# Reading a Lysine-Rich Face: A Minibinder on a Bacterial Macro Domain

## The surface and the starting design

The surface considered here belongs to a bacterial macro domain-containing protein. Two helical stretches of the target supply lysines together with a few hydrophobic and aromatic side chains. Beside them lie a glycine-rich loop and a second loop carrying a tryptophan and an arginine. A 91-residue minibinder covers this area mainly with its β-strands. Every structure and every verdict below was computed; nothing was measured at the bench.

Target sequence: MIRYIEKGDIFRIDGVSSYAHGCNCAGAMGKGIAVQFKSKYPDMYLEYKQLCKENKFCPGDVFDYDYGNGHIYNLGTQATWRTRAKIEYIEKALIQMLELASGDNVTAIALPAIGAGLGGLKWDDVKAIIETVSNDYPNVDLYVVETYQSE

Starting binder sequence: GRLEVLEDYRERYIKQPDWEEWSYMKGGESVQIDVDLEDGRVTEVNVFIEMEDEEEAERVMRSIVRFIRRRYPDLTVEIEFEWKDRIYRYR

On the target, the helical part of the site includes V35, K38, Y45, L46, K49 and K53, and the loops contribute A28, G30, K31, W81 and R82. In the starting model, binder I14 and W19 lay against the hydrophobic helical patch, binder E21, D34 and D36 faced the lysines, and binder F48 covered the glycine loop and W81. This design was the first reference.

## Strands 1 and 2 over the target's helices

The first mutant was I14P + E21K. In the reference, binder I14 rested against target L46, while binder E21 hydrogen-bonded to and packed against target Y45 and formed a salt bridge with target K49. The predicted effect was strongly negative, and the reference stayed. The model no longer placed the binder reliably, so there were no new contacts to read. A likely contributor is charge: K21 would put a positive side chain where an acid had met a lysine. The share due to I14P is unknown.

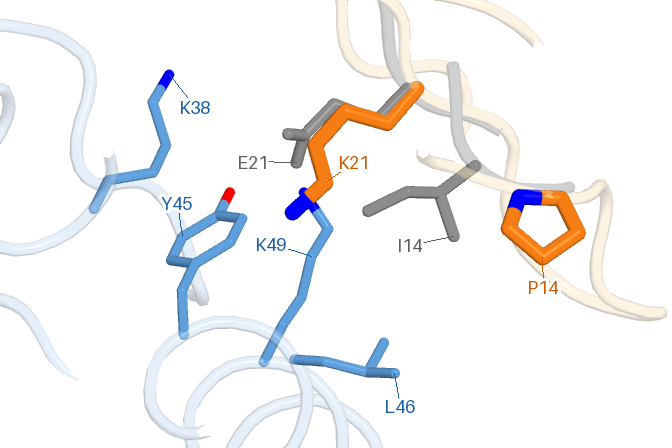
Close-up of I14P and E21K laid onto the earlier design's pose, with the old side chains in gray, the new ones in orange, and target residues K38, Y45, L46 and K49 in blue. Dashes in these pictures mark polar contacts in a single prediction; the text counts only contacts that most of the models share.

S23R + I87L changed a serine that hydrogen-bonded to target K38 and an isoleucine that only grazed target R82. The predicted effect was again strongly negative, and the reference was kept. The binding pose became unreliable. An arginine close to K38 would set like charges near each other, which may have hurt; I87L was the milder swap, but was not tested alone.

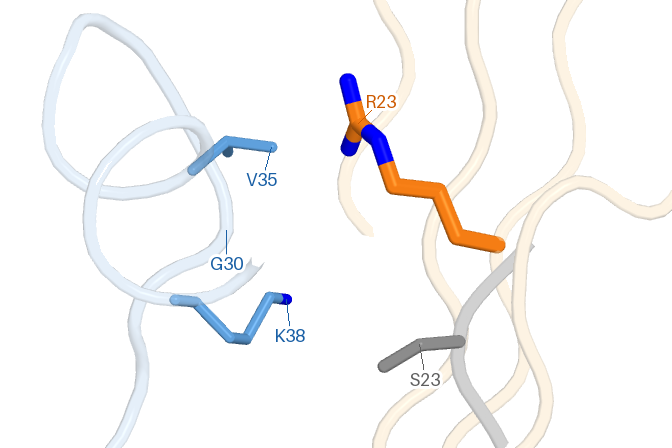
Close-up of S23R, with target residues G30, V35 and K38.

## Strand 4 over the glycine loop

R12E + F48Y came next. Binder R12 had hydrogen-bonded to the backbone of target K38, and binder F48 had packed against target A28, G30, K31 and W81. The predicted effect was negative, so the reference did not change. E12 made no lasting contact, and Y48 kept A28 and W81 but lost G30 and K31. Binder E21 gained a salt bridge with K38, without rescuing the mutant. The tyrosine's added hydroxyl may suit this packed spot less well than a plain ring, though R12E may have contributed.

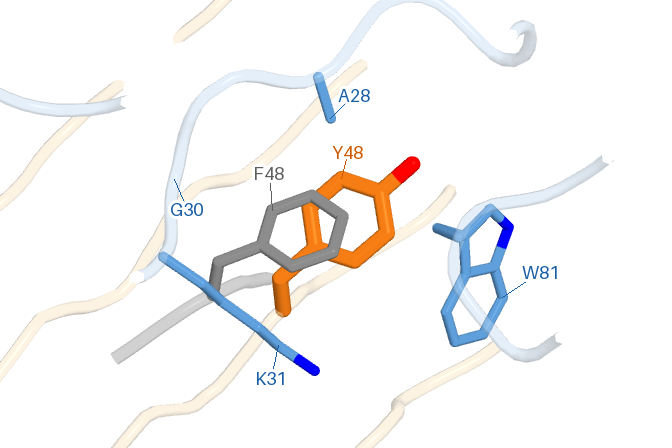
Close-up of F48Y in the mutant that also carried R12E, with target residues A28, G30, K31 and W81.

F48Y + K84R paired the same aromatic change with a different partner. The backbone of binder K84 had hydrogen-bonded to target K31. The predicted effect was strongly negative, leaving the reference in place. Y48 once more held only A28 and W81, R84 merely brushed K31, and binder E50 lost its hydrogen bond to the backbone of target G32. Two mutants with F48Y had now lost ground, consistent with a preference for phenylalanine, but neither isolated it.

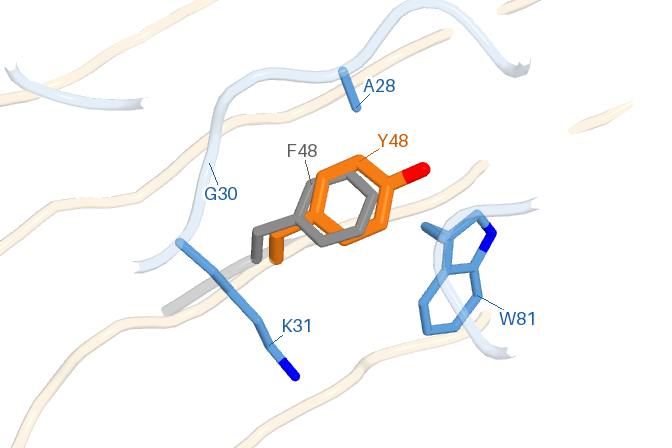
Close-up of F48Y in the mutant that also carried K84R, with target residues A28, G30, K31 and W81.

## Strands 2 and 3 facing the lysines

S23Y + E80A altered the serine bonded to target K38 and a glutamate that packed against target R82 and formed a salt bridge with it. The predicted effect was strongly negative, and the reference remained. No dependable pose survived. Alanine cannot replace the lost charge opposite R82, and tyrosine is far bulkier than serine; either could have mattered.

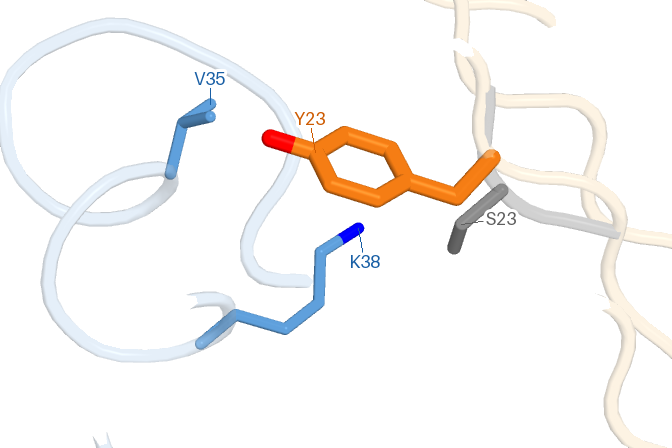
Close-up of S23Y, with target residues V35 and K38.

D34S + D36Q removed two acids, one in a salt bridge with target K49 and the other with target K53. A strongly negative effect was predicted, and the reference stood. The placement of the binder was lost. The likely reason is electrostatic: serine and glutamine are polar but uncharged, so neither can pair with a lysine as aspartate does.

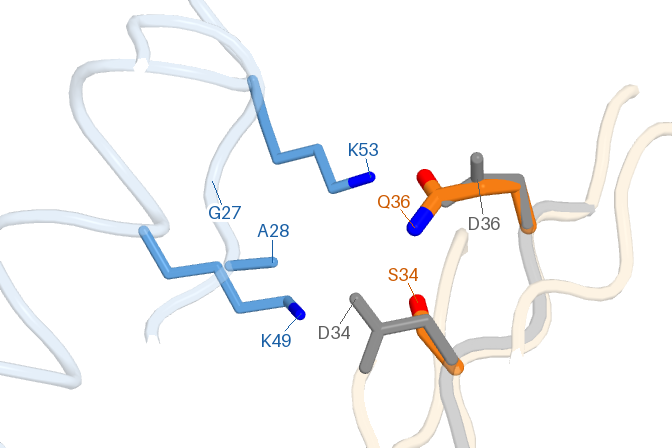
Close-up of D34S and D36Q laid onto the earlier design's pose, with target residues G27, A28, K49 and K53.

Q32V + R89Q replaced a glutamine that packed against target G30 and hydrogen-bonded to target K38 and Y45, along with an arginine sitting near the like-charged R82 of the target. The predicted effect was negative; the reference was retained. V32 still covered G30 but had lost both hydrogen bonds, and it gained no packing in return, a plausible cost. Easing the like charge at position 89 did not offset the loss.

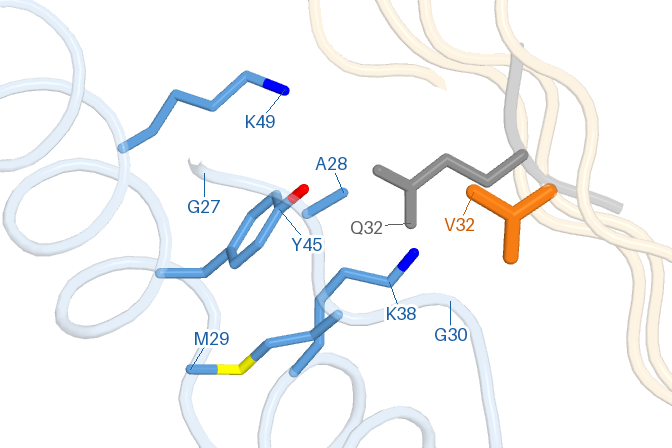
Close-up of Q32V, with target residues G27, A28, M29, G30, K38, Y45 and K49.

E21Q + I87Q tested a neutral relative of the glutamate that contacted target Y45 and K49, and a polar replacement for the isoleucine near target R82. The predicted effect was negative, and the reference carried on. Q21 hydrogen-bonded to K38 and Y45, yet the salt bridge with K49 was gone, as was the one from binder D34. Loss of charge at position 21 is a reasonable explanation; Q87 still only skimmed R82.

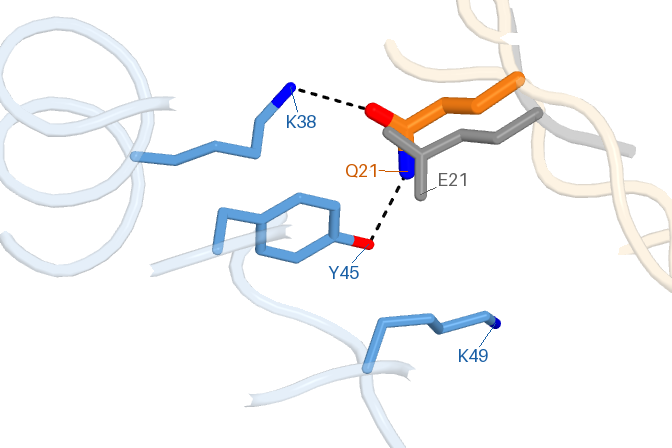
Close-up of E21Q, with target residues K38, Y45 and K49.

## The loop edge around G30 and K31

E50S + K84Y affected two hydrogen bonds: one from the side chain of binder E50 to the backbone of target G32, the other from the backbone of binder K84 to target K31. The predicted effect was negative, with no change of reference. S50 made only slight contact with G30 and K31, and Y84 only slight contact with K31. Serine's short side chain may simply have reached too little of the loop.

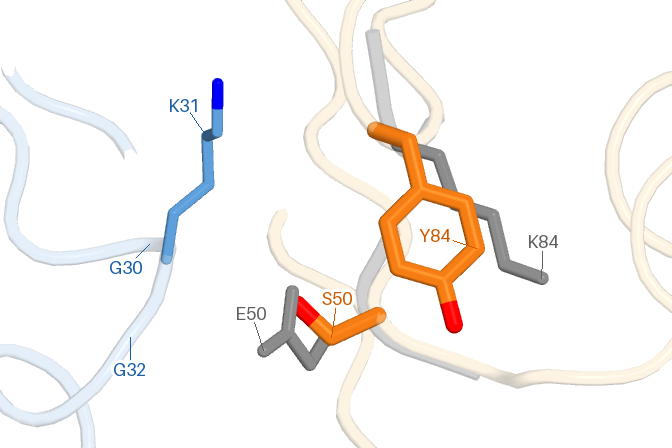
Close-up of E50S and K84Y, with target residues G30, K31 and G32.

W19E + Q32I changed a tryptophan packed against target L46, K49 and K53, and the glutamine that bonded to target K38 and Y45. The predicted effect was strongly negative; the reference was unchanged. The model gave no trustworthy placement. Glutamate lacks the broad aromatic surface of tryptophan, a loss that its charge, even near lysines, evidently did not repair in this pair.

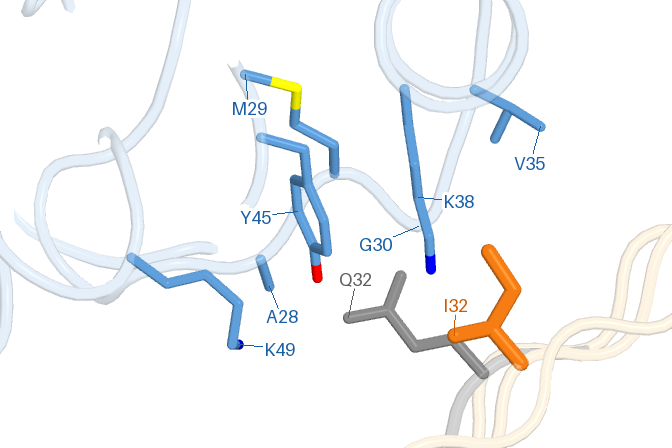
Close-up of Q32I, with target residues A28, M29, G30, V35, K38, Y45 and K49.

E50N + D85G returned to the glutamate bonded to the backbone of target G32 and added a change at a loop aspartate with no lasting target contact. The predicted effect was positive, and this mutant became the new reference. N50 hydrogen-bonded to the backbone of G30 instead. Binder E21 moved its salt bridge from K49 to K38, D18 packed against K53, and the K84 backbone bond to K31 disappeared. Asparagine kept a polar link to the loop, but the mixed contacts do not fully explain the gain.

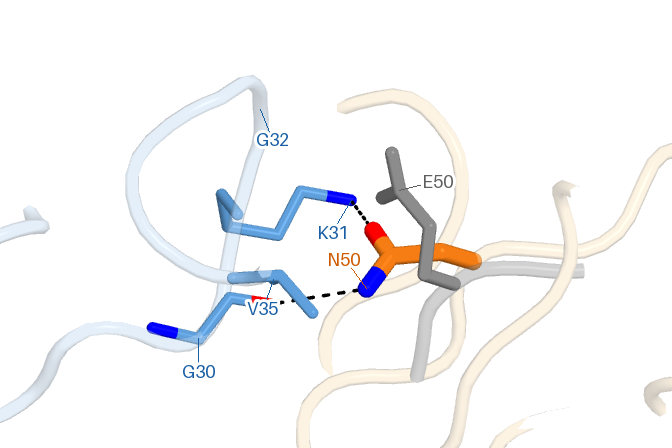
Close-up of E50N, with target residues G30, K31, G32 and V35.

S23G + K84R, built on that reference, removed the serine side chain bonded to target K38 and altered a lysine that no longer held a steady contact. The predicted effect was negative, so the E50N + D85G design stayed as the reference. Neither new residue made a lasting contact, although binder E21 regained its salt bridge with K49. Glycine has no side chain with which to replace the serine's bond, the likeliest visible cost.

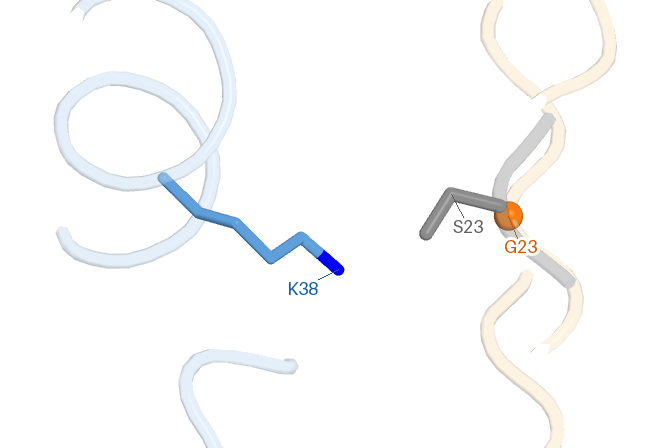
Close-up of S23G, with target residue K38.

## The W81 and R82 corner

R10E + N46A changed an arginine that grazed target S39 and an asparagine that packed against target W81 and hydrogen-bonded to target R82. The predicted effect was positive, and the mutant became the reference. E10 had no steady contact. A46 stayed against W81, now joined there by binder E80 and I87, and I87 also packed against R82. The smaller, nonpolar alanine may have let its neighbors share the tryptophan, but R10E's part remains open.

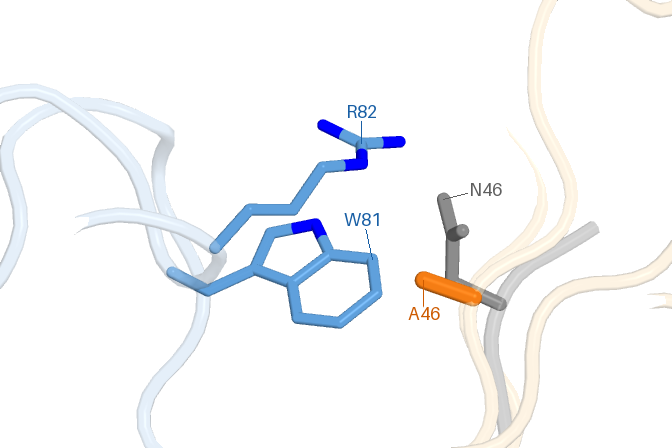
Close-up of N46A, with target residues W81 and R82.

N50L + E80V replaced the asparagine bonded to the backbone of target G30 and the glutamate that packed against W81 and paired with R82. The predicted effect was strongly negative, and the reference held. L50 turned to V35, while V80 kept W81 but could not pair with R82; binder E44 lost its salt bridge to R82 too. Losing acidic partners for that arginine probably hurt, alongside the lost loop bond.

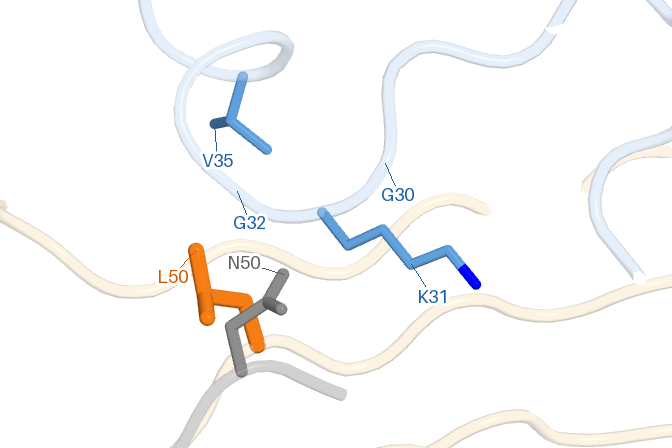
Close-up of N50L, with target residues G30, K31, G32 and V35.

## The center of the sheet and its hydrophobic anchors

Q32F + E58R changed the glutamine now hydrogen-bonded to and packed against target K38, and a helical glutamate away from the target. The predicted effect was positive, giving a new reference. F32 packed against G30, V35 and K38. Binder W19 added Y45, and D36 added a salt bridge with K49 as D34 lost its own; S23 also lost its bond to K38. The large aromatic ring probably repaid the missing hydrogen bond with wider packing, something valine had not done. R58 touched nothing steadily.

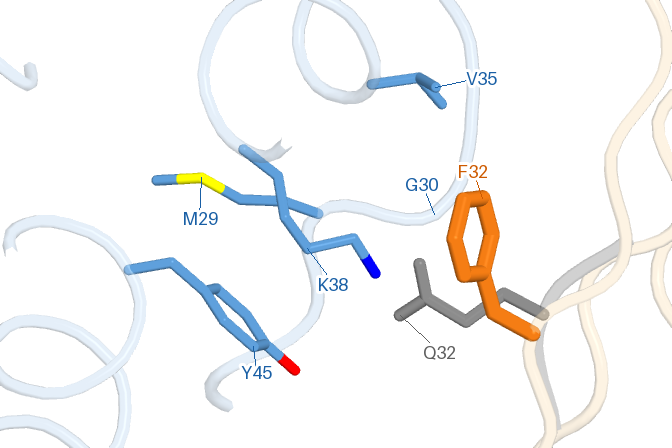
Close-up of Q32F, with target residues M29, G30, V35, K38 and Y45.

W19Q + F48L altered two aromatics: W19 against target Y45, L46, K49 and K53, and F48 against target A28, G30, K31 and W81. The predicted effect was strongly negative, and the Q32F + E58R design remained the reference. The pose was no longer dependable. Both replacements gave up aromatic surface, which probably weakened the packing, but their separate costs cannot be told apart.

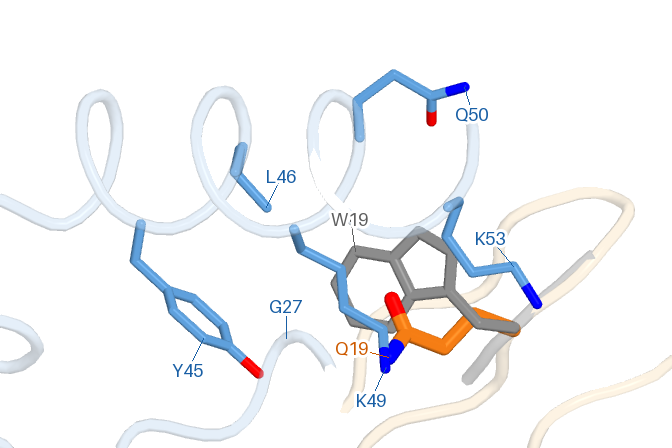
Close-up of W19Q laid onto the earlier design's pose, with target residues G27, Y45, L46, K49, Q50 and K53.

I14L + A46T made two modest-looking changes, at the isoleucine against target L46 and the alanine against target W81. The predicted effect was strongly negative, and the reference was not replaced. L14 scarcely met L46, while T46 still packed against W81. Elsewhere, W19 lost Y45 and E44 lost its hydrogen bond to W81. Leucine's different shape may have fitted L46 less well, but the contacts alone do not account for so large a drop.

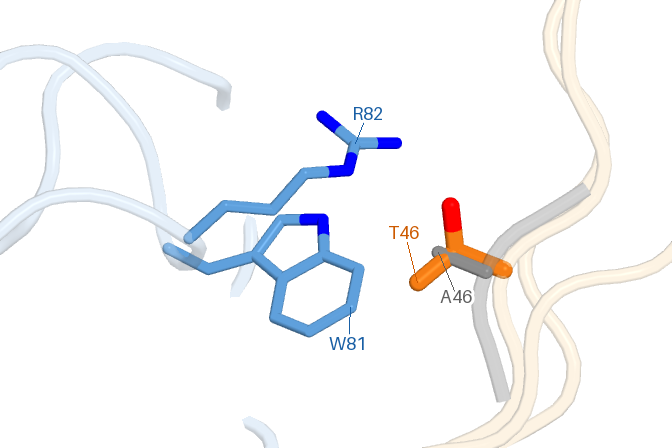
Close-up of A46T, with target residues W81 and R82.

The best design overall was therefore the one that gained Q32F + E58R, on top of E50N + D85G and R10E + N46A. Compared with the starting design, its predicted improvement was large.

Final binder sequence: GRLEVLEDYEERYIKQPDWEEWSYMKGGESVFIDVDLEDGRVTEVAVFINMEDEEEARRVMRSIVRFIRRRYPDLTVEIEFEWKGRIYRYR

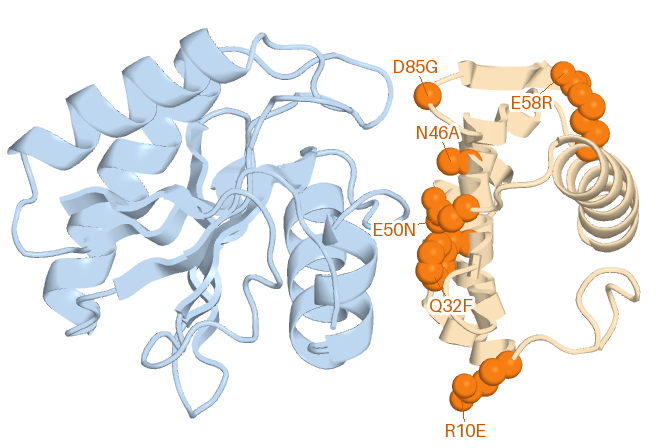
The whole final complex, with the target in pale blue, the binder in pale orange, and the side chains that differ from the start as orange spheres.

## What this target wants from a binder

The predictions favor broad hydrophobic and aromatic packing framed by acids. Binder W19 and I14 serve the helical patch around Y45 and L46, and F48 serves the glycine loop and W81. Every mutant that changed one of these did worse, though always with a second change present. At position 32, phenylalanine looks useful where it can span G30, V35 and K38; valine and isoleucine appeared only in losing pairs.

The target's lysines and R82 call for negative partners. The predictions favor keeping E21, the D34 and D36 pair, and E80, and avoiding positive charge at positions 21 and 23. At position 50, a polar side chain able to reach the loop backbone seems best: asparagine fared well, while serine and leucine came with losses. Near W81, a small alanine at position 46 looks suitable, with I87 and E80 beside it.

Some doubt remains. S23 tolerated none of its tested changes, each made in a pair, yet its bond to K38 is absent from the best model. R89 still sits near the like-charged R82, and R10E, E58R and D85G made no steady contacts that would explain a benefit. Single changes would be needed to separate these effects, and experiments to show whether the design binds at all.